# Side-chain changes in a nanobody directed at a YbjN domain protein

A tyrosine, offering both an aromatic face and a polar hydroxyl, stood among the β-strands that formed most of the binding site. The target was a YbjN domain-containing protein from Bacteroidota, and the binder was a nanobody. All structures and binding changes described here came from a computational model, and none was measured.

Target sequence: MKKYILVPILLLVMGSVFAQTKPKPTVKKAVPELQKLFTGSGLPYKMVNDSVAVIPYEGENIASYQVIVQKISDLYIVYTNLTEALPGKIDDTKYKFLLQQNDYFDVVKIGMSADDNTVYVRADVYKAGITTALLARIIKQVANVTNIIGGDLK

Starting nanobody: EVQLVESGGGLVQPGGSLRLSCAASGRTSGILSMGWFRQAPGQEREFVALILWLVGVADYSDSAKGRFTISRDNAKNTVYLQMNSLKPEDTGVYFCAATDGDLTDNSYWGQGTQVTVSS

A model of the two together, with the target as the first chain:
Amino acid sequence: MKKYILVPILLLVMGSVFAQTKPKPTVKKAVPELQKLFTGSGLPYKMVNDSVAVIPYEGENIASYQVIVQKISDLYIVYTNLTEALPGKIDDTKYKFLLQQNDYFDVVKIGMSADDNTVYVRADVYKAGITTALLARIIKQVANVTNIIGGDLK
Amino acid sequence: EVQLVESGGGLVQPGGSLRLSCAASGRTSGILSMGWFRQAPGQEREFVALILWLVGVADYSDSAKGRFTISRDNAKNTVYLQMNSLKPEDTGVYFCAATDGDLTDNSYWGQGTQVTVSS
Repeated sequence: MKKYILVPILLLVMGSVFAQTKPKPTVKKAVPELQKLFTGSGLPYKMVNDSVAVIPYEGENIASYQVIVQKISDLYIVYTNLTEALPGKIDDTKYKFLLQQNDYFDVVKIGMSADDNTVYVRADVYKAGITTALLARIIKQVANVTNIIGGDLK
Repeated sequence: EVQLVESGGGLVQPGGSLRLSCAASGRTSGILSMGWFRQAPGQEREFVALILWLVGVADYSDSAKGRFTISRDNAKNTVYLQMNSLKPEDTGVYFCAATDGDLTDNSYWGQGTQVTVSS
């Protein structure tokens, strides 16, 4: 059973402009390409900027974490920071186990930053041919693998 | 509350090189990406390069590809822009930027460092 943290959207339009004048017509700003993929998905996403969205998750094994979706180059990169989600639980004694877990999961891989050994769960998807349904499925797969590994490291 | 401090700008001849640095301090644990933008006088700020903080994937503007390399050192909370084969068109103020995913729509900006490419 998945839980979503519902954050109330506080829309602070500053604010008094509605009381003053009839606004001039403006050209509608285009909805970012990434944001369009979330329309109709049912996910509680939040755009950080035009190229980055975050989706909060709560799991049975990891109480709070987020999936990050980044549009970059010809890809959408969908990932979690597993090291941050499990503070103090991942050290070098776990690396072989984590690498071996990749044999059990389709599409989604556990990897490690070459720079600082931070461990992530990640899937890369080409932008060409992406749909809302496919992106949502991959987000949920990344979230599920992250929570499963959280249980395995306890 | 992320603070960004750029360095490494200066005057260089066409064809030369510069290395920009941007050090992040404060609450850096939530940074998702860091990058560089530039602004020439009378023009809008334009994207130069971006690197994802955790997974290390980089992206570049068309004008930067092949000449500039962005890199990171997470232990120092620092991002670098190695700029090679500099052209007069690269002249401008270079701003470091960071995106924090813990808060709504917050990007942090440095104060900028001047790059001047002229003979």

Residues are numbered sequentially along each chain, without an antibody numbering scheme. At the outset, the binder's CDR2 loop lay across that tyrosine, Tyr79, and the target's Ile72, Ile77 and Tyr120. Framework residues Arg72 and Asn74 of the binder hydrogen-bonded to the target's Ser113, Asp115 and Asp116. Every swap was made in the binder and compared with the best design at that point, called the parent sequence.

## 1. Thr99 to Glu and Asp105 to Asn

Both swaps lay in CDR3, where Thr99 hydrogen-bonded to the target's Asn49 and Asp105 grazed its Val48 and Asn49. Introducing the pair left predicted affinity about unchanged, and neither was retained. In a shifted pose, Glu99 kept the bond to Asn49, while Asn105 had no stable partner.

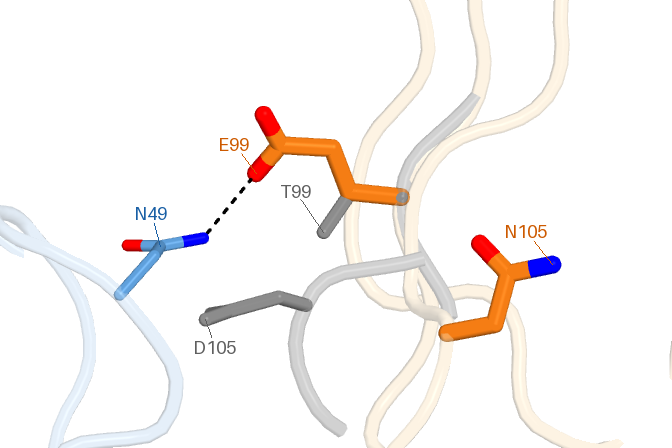
Thr99 to Glu and Asp105 to Asn near target Asn49, with the old binder laid onto the new pose, old side chains gray, new ones orange and target residues blue. Only one of the repeated predictions is pictured each time, with dashes for its possible hydrogen bonds; a bond that most other predictions lack is treated as absent in the text.

## 2. Thr99 to Glu

This step changed only Thr99, the partner of the target's Asn49. The variant brought neither gain nor loss in predicted binding and was set aside. The pose moved, but Glu99 again bonded to Asn49. An amide can donate a hydrogen bond to either a hydroxyl or a carboxylate, which may explain the tolerance.

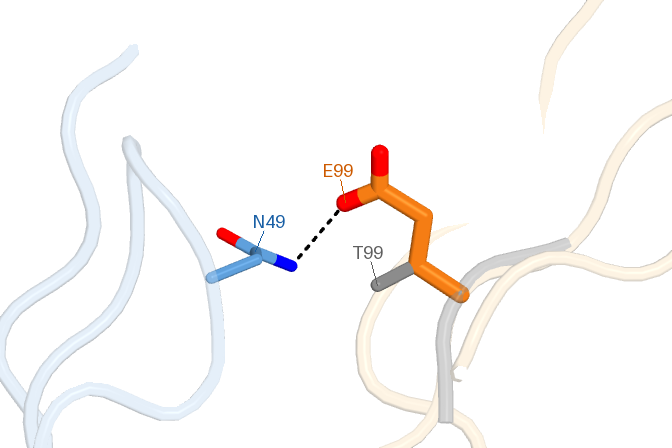
Thr99 to Glu beside target Asn49, with the old binder laid onto the new pose.

## 3. Asp105 to Asn

Asp105, in faint contact with the target's Val48 and Asn49, was next neutralized alone. Predicted affinity stayed about the same, and the parent sequence stood. The pose shifted and Asn105 made no lasting contact, suggesting that the charge had contributed little.

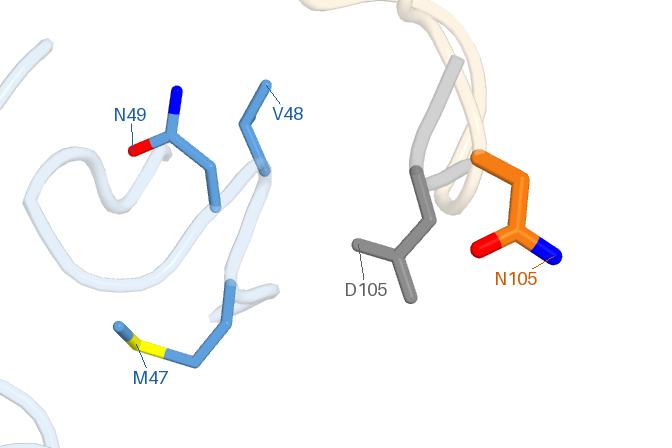
Asp105 to Asn near target Met47, Val48 and Asn49.

## 4. Gly101 to Ile

Gly101 in CDR3 had only brushed the target's Val48, Val54 and Gln66. Relative to the parent sequence, the Ile variant was predicted to be a much stronger binder, and it became the new parent.

Ile101 packed against the target's Val54. As the pose adjusted, binder Val55 gained a backbone hydrogen bond to target Arg122, and binder Leu32 drew away from target Ile68. The branched side chain probably covered a hydrophobic surface that glycine had left bare, and may also have stiffened the loop.

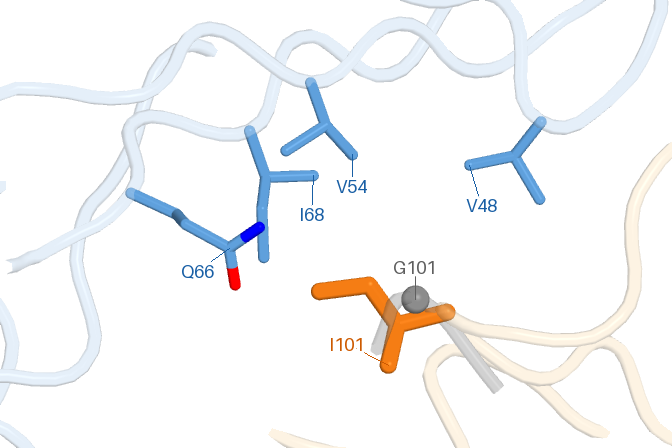
Gly101 to Ile among target Val48, Val54, Gln66 and Ile68.

## 5. Leu54 to Phe

The binder's Leu54, in CDR2, rested against the target's Tyr79, Asn81, Thr118 and Tyr120. Exchanging it for Phe caused a large predicted impairment and was rejected. The ring reached only Tyr79 and Asn81, and neighbouring Val55 lost its backbone bond to target Arg122. A bulky, flat ring may have fitted poorly enough to disturb the loop.

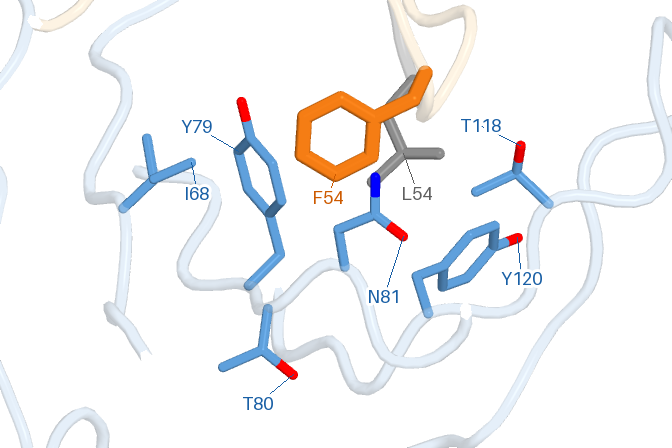
Leu54 to Phe beside target Tyr79, Asn81, Thr118 and Tyr120.

## 6. Val57 to Pro and Asp105 to Asn

Val57 in CDR2 lay against the target's Ile72 and Ile77, while Asp105 now shared a backbone hydrogen bond with target Val48. Together, the swaps pointed to a loss in predicted affinity and were dropped. Asn105 preserved its backbone bond, but Pro57 left Ile72, and binder Arg72 no longer bonded to target Ser113. Proline was the likelier cause, given the tolerance of Asn105 in step 3, although it was not tested alone.

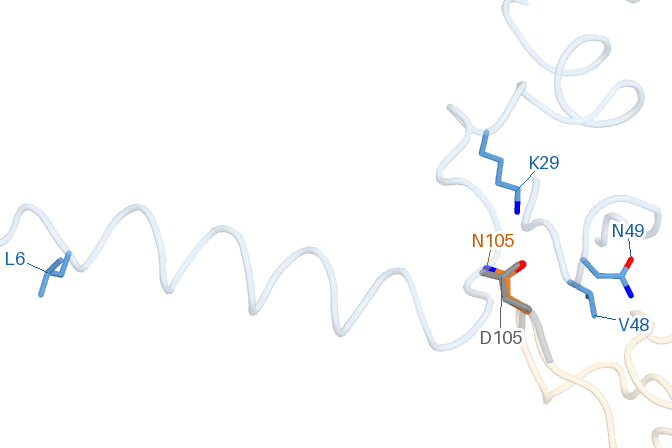
Asp105 to Asn near target Val48 and Asn49.

## 7. Leu54 to Met

This step returned to binder Leu54 and its seat on the target's Tyr79, Asn81, Thr118 and Tyr120. Introducing Met decreased predicted affinity, so Leu remained. Methionine reached the same residues, yet the backbone bond from Val55 to target Arg122 disappeared again. A flexible, unbranched chain perhaps supported the loop less well.

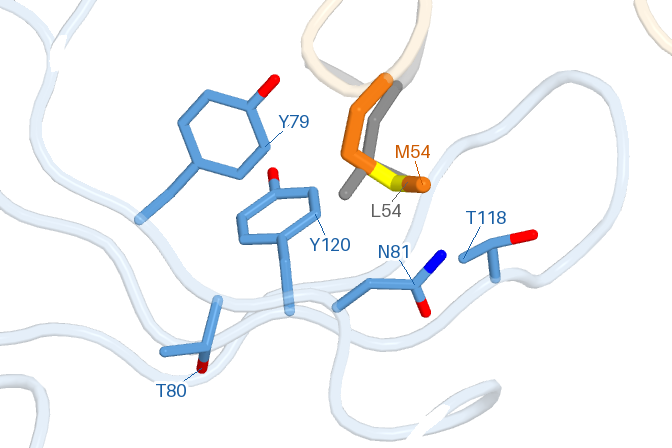
Leu54 to Met beside target Tyr79, Asn81, Thr118 and Tyr120.

## 8. Val55 to Tyr and Asp59 to Leu

In CDR2, Val55 nestled against the target's Tyr79, Tyr120 and Arg122, while Asp59 touched target Ile72 and Ser73 and hydrogen-bonded to the latter's backbone. The double variant was discarded, with far worse predicted binding. The model could not place it reliably. Crowding by tyrosine and leucine's lack of a polar group were both plausible causes, and could not be separated.

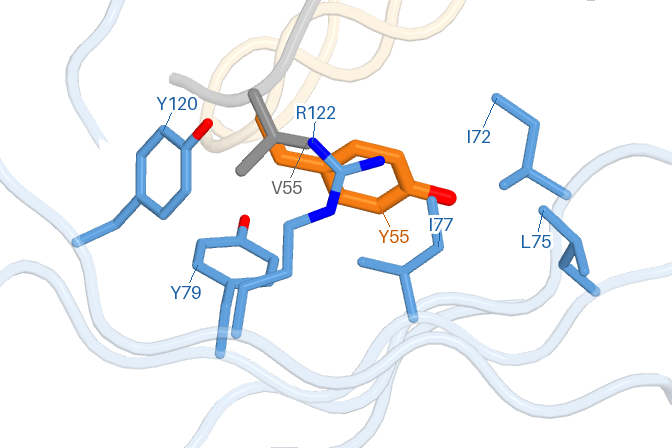
Val55 to Tyr near target Ile77, Tyr79, Tyr120 and Arg122, with the variant laid onto the earlier design's pose.

## 9. Asp59 to Lys

This swap reversed the charge of Asp59, which met the target's Ile72 and bonded to the backbone of its Ser73. Predicted affinity went down, and Asp was kept. In an altered pose, Lys59 retained only Ile72. Lysine cannot accept a hydrogen bond as a carboxylate does, which may account for part of the loss.

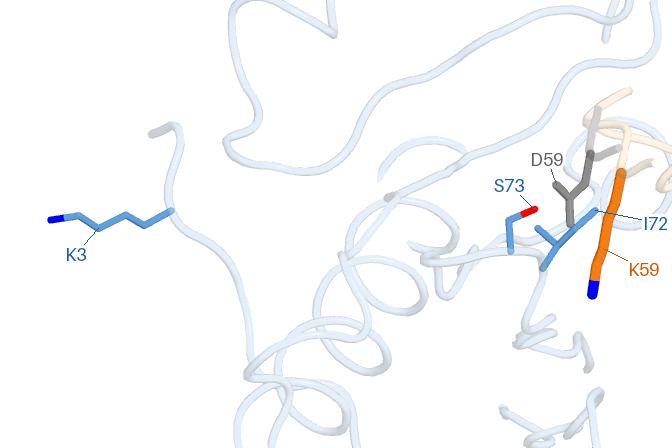
Asp59 to Lys near target Ile72 and Ser73.

## 10. Leu52 to Trp and Thr104 to Arg

Leu52 in CDR2 leaned on the target's Gln70 and Ile72, and Thr104 in CDR3 skimmed its Lys46, Met47 and Val48. Against the parent sequence, the variant was predicted to be much weaker and was abandoned. No dependable pose emerged. Tryptophan may have been too large, or arginine unwelcome near target Lys46, but neither swap was isolated.

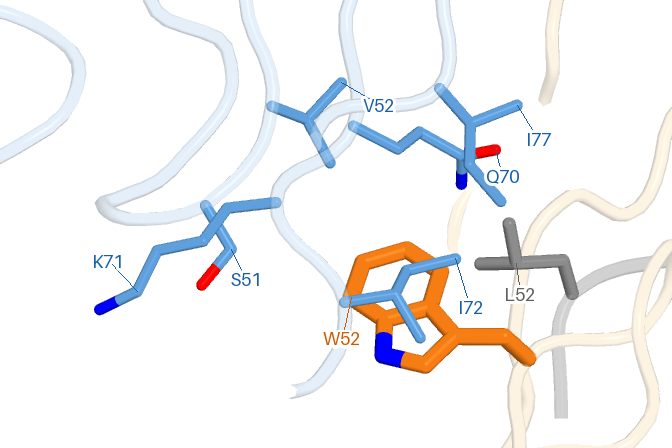
Leu52 to Trp near target Gln70, Ile72 and Ile77.

## 11. Asp105 to Ser

Asp105, linked backbone to backbone with the target's Val48, was shortened to Ser. The result was a probable impairment in modelled binding, and it was not carried forward. Ser105 lost the bond and only grazed Val48. Since both Asp and Asn had supported this bond, their similar shape may have helped to position the main chain.

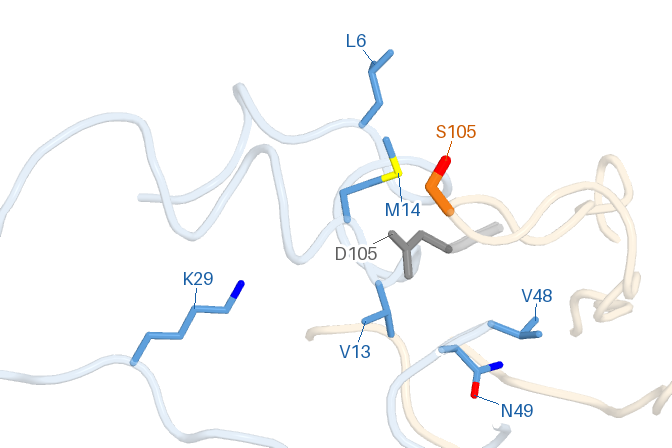
Asp105 to Ser near target Val48 and Asn49.

## 12. Val55 to Asn

Val55 contacted the target's Tyr79 and Tyr120 and bonded through its backbone to Arg122. The prediction for Asn was a large loss in affinity, leaving the parent sequence in place.

Asn55 made only glancing contact with target Ile77 and Arg122. The pose shifted, loosening the packing of binder Leu54 and Val57, and new CDR3 contacts with target Asn49 and Ile68 did not compensate. Asparagine is close to valine in size, so its polarity was the likely difficulty on this aromatic surface.

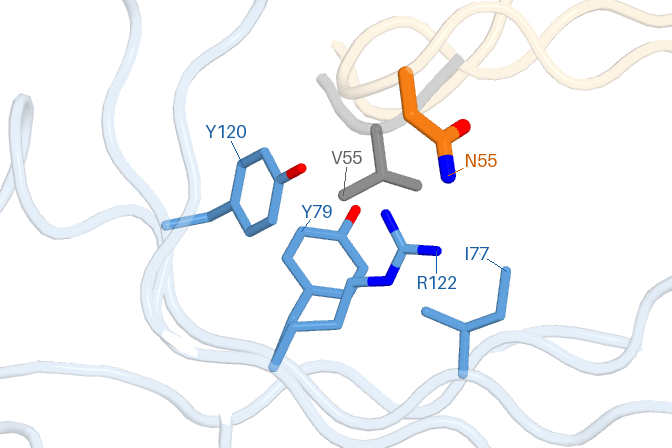
Val55 to Asn near target Ile77, Tyr79, Tyr120 and Arg122.

## 13. Leu54 to Ile and Asp105 to Asn

Binder Leu54 lay on the target's Tyr79, Asn81, Thr118 and Tyr120, and Asp105 held its backbone bond with target Val48. Introducing both swaps increased predicted affinity, and the variant became the parent sequence.

Ile54 packed only against Tyr79 and Asn81, as Phe had, but the bond from Val55 to target Arg122 survived. Asn105 kept its link to Val48. The contacts did not explain the gain. Isoleucine's β-branch may have steadied CDR2, but Asn105 had been tested alone only in an earlier parent, so the credit belonged to the pair.

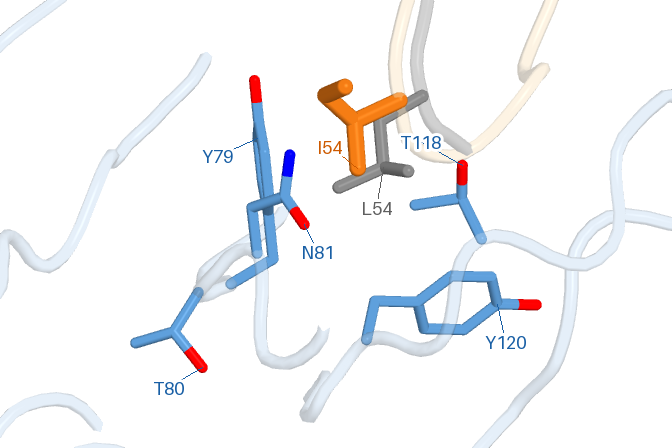
Leu54 to Ile beside target Tyr79, Asn81, Thr118 and Tyr120.

## 14. Val55 to Arg

Val55 still sat against the target's Tyr79, Tyr120 and Arg122. The Arg variant was predicted to bind far worse and was dropped. It could not be positioned with confidence. A long cation beside target Arg122 would be unfavorable, and the earlier results with Tyr and Asn were also consistent with a need for a small nonpolar residue.

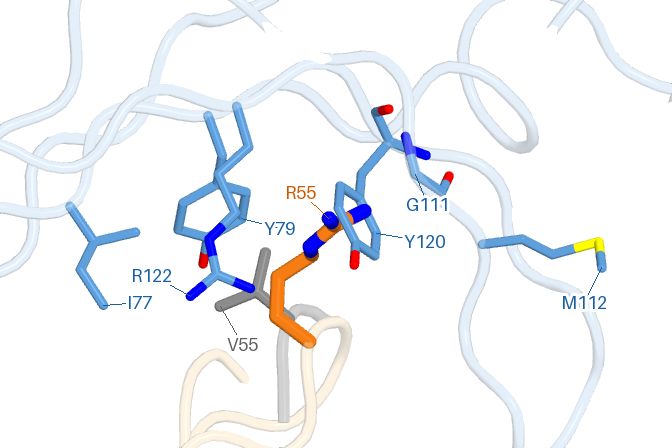
Val55 to Arg near target Tyr79, Tyr120 and Arg122, with the variant laid onto the earlier design's pose.

## 15. Leu50 to Gly and Leu52 to Ile

In CDR2, Leu50 lightly touched the target's Ile72, and Leu52 packed against its Gln70 and Ile72. Predicted affinity fell, and neither swap was kept.

In a shifted pose, Gly50 grazed target Phe18 and Ile72, while Ile52 added contacts with Ile77 and Tyr79. Binder Arg72 gained a salt bridge to target Asp115, but binder Val57 lost Ile77. Removing the side chain at position 50 may have weakened support for the loop, although the two effects were not separated.

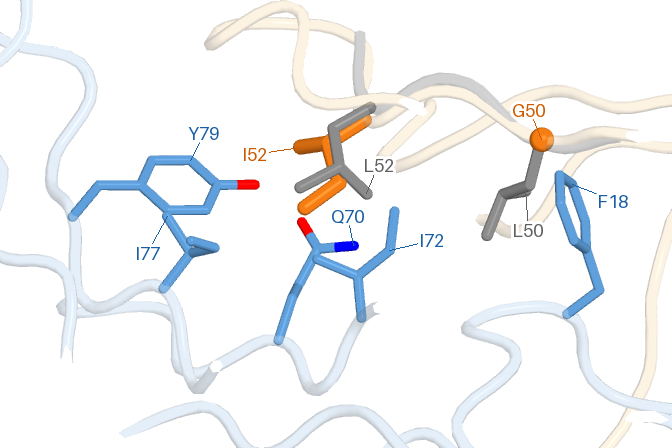
Leu50 to Gly and Leu52 to Ile near target Gln70, Ile72, Ile77 and Tyr79, with the old binder laid onto the new pose.

## 16. Leu32 to Tyr

Leu32 in CDR1 hovered at the edge of contact with the target's Val48, Val52, Ile68 and Tyr79. Compared with the parent sequence, the Tyr variant was expected to bind much more weakly and was rejected. Tyr32 did pack against Val48 and Val52, so the contacts offered no explanation for the loss.

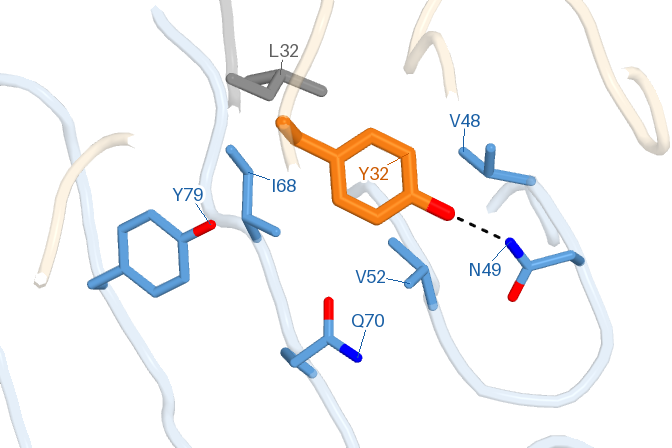
Leu32 to Tyr among target Val48, Val52, Ile68 and Tyr79.

## 17. Val57 to Pro and Thr99 to Glu

Val57 rested on the target's Ile72 and Ile77, while Thr99 by now only brushed target Asn49. The combination was a large predicted impairment and was set aside.

The pose moved, Pro57 added target Arg122 to its contacts, Glu99 bonded to Asn49, and the backbone of binder Leu32 bonded to target Gln70. These additions did not account for the decline. Proline, shared with step 6, may have strained CDR2, although a cost from Glu99 in this parent could not be excluded.

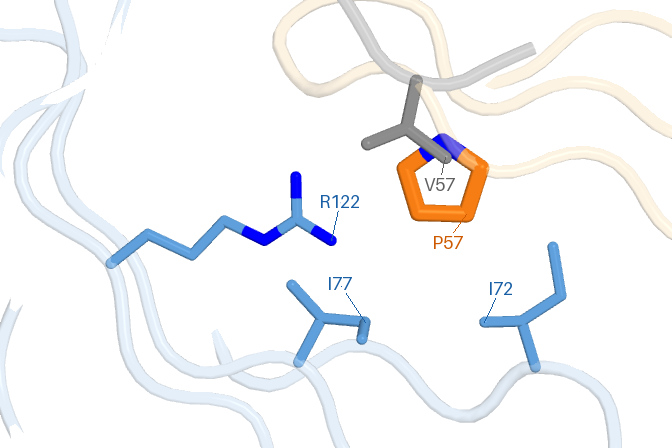
Val57 to Pro near target Ile72, Ile77 and Arg122.

## 18. Ile54 to Pro

The binder's Ile54 packed against the target's Tyr79 and Asn81. The model indicated a large loss in affinity with Pro, so Ile stayed. In a shifted pose, Pro54 touched Tyr79, Thr118 and Tyr120 but left Asn81. Proline restricts the backbone and lacks an amide hydrogen, so it may have distorted the loop.

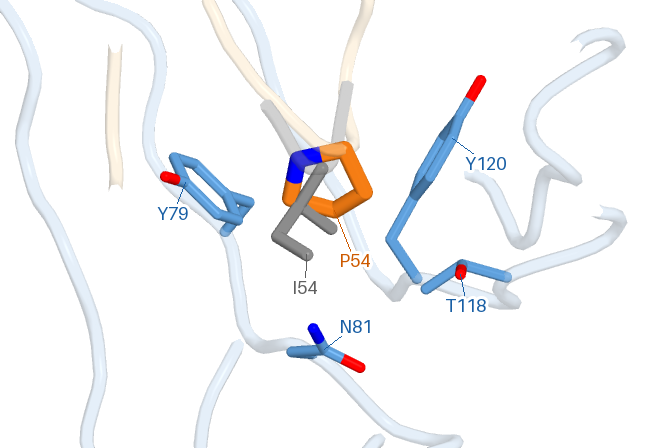
Ile54 to Pro beside target Tyr79, Asn81, Thr118 and Tyr120.

## The resulting design and the preferences of the site

The best design was that of step 13, carrying Gly101 to Ile, Leu54 to Ile and Asp105 to Asn. Its interface was modelled with confidence, and its predicted binding was far better than that of the starting nanobody.

Final nanobody: EVQLVESGGGLVQPGGSLRLSCAASGRTSGILSMGWFRQAPGQEREFVALILWIVGVADYSDSAKGRFTISRDNAKNTVYLQMNSLKPEDTGVYFCAATDIDLTNNSYWGQGTQVTVSS

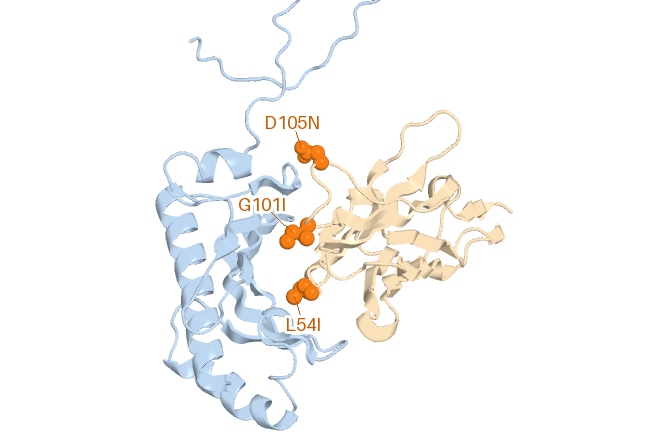
The whole final complex, with the target pale blue, the binder pale orange and the side chains that differ from the start as orange spheres.

The predictions favored compact, branched hydrophobic side chains along CDR2. Val55 suited the target's Tyr79, Tyr120 and Arg122, with Ile54 beside it on Tyr79 and Asn81, while Leu52 and Val57 together covered the target's Gln70, Ile72 and Ile77. At binder position 59, Asp was preferred to Lys near target Ser73.

In CDR3, the clearest predicted gain came from placing Ile101 against the target's Val54. Asp or Asn at position 105 maintained the backbone bond to target Val48, whereas Ser did not. The framework contacts of Arg72 and Asn74 with the target's Ser113, Asp115 and Asp116 persisted in the final design, but those positions were never varied.

The predictions disfavored polar or charged replacements for Val55, Phe, Met or Pro at binder position 54, and Tyr at position 32. Every variant that put a proline or a new aromatic ring into CDR2 fared worse, though several carried a second swap. Overall, the model favored filling a bare hydrophobic patch while preserving the shape and backbone hydrogen bonds of the loops, and added contacts alone were a poor guide.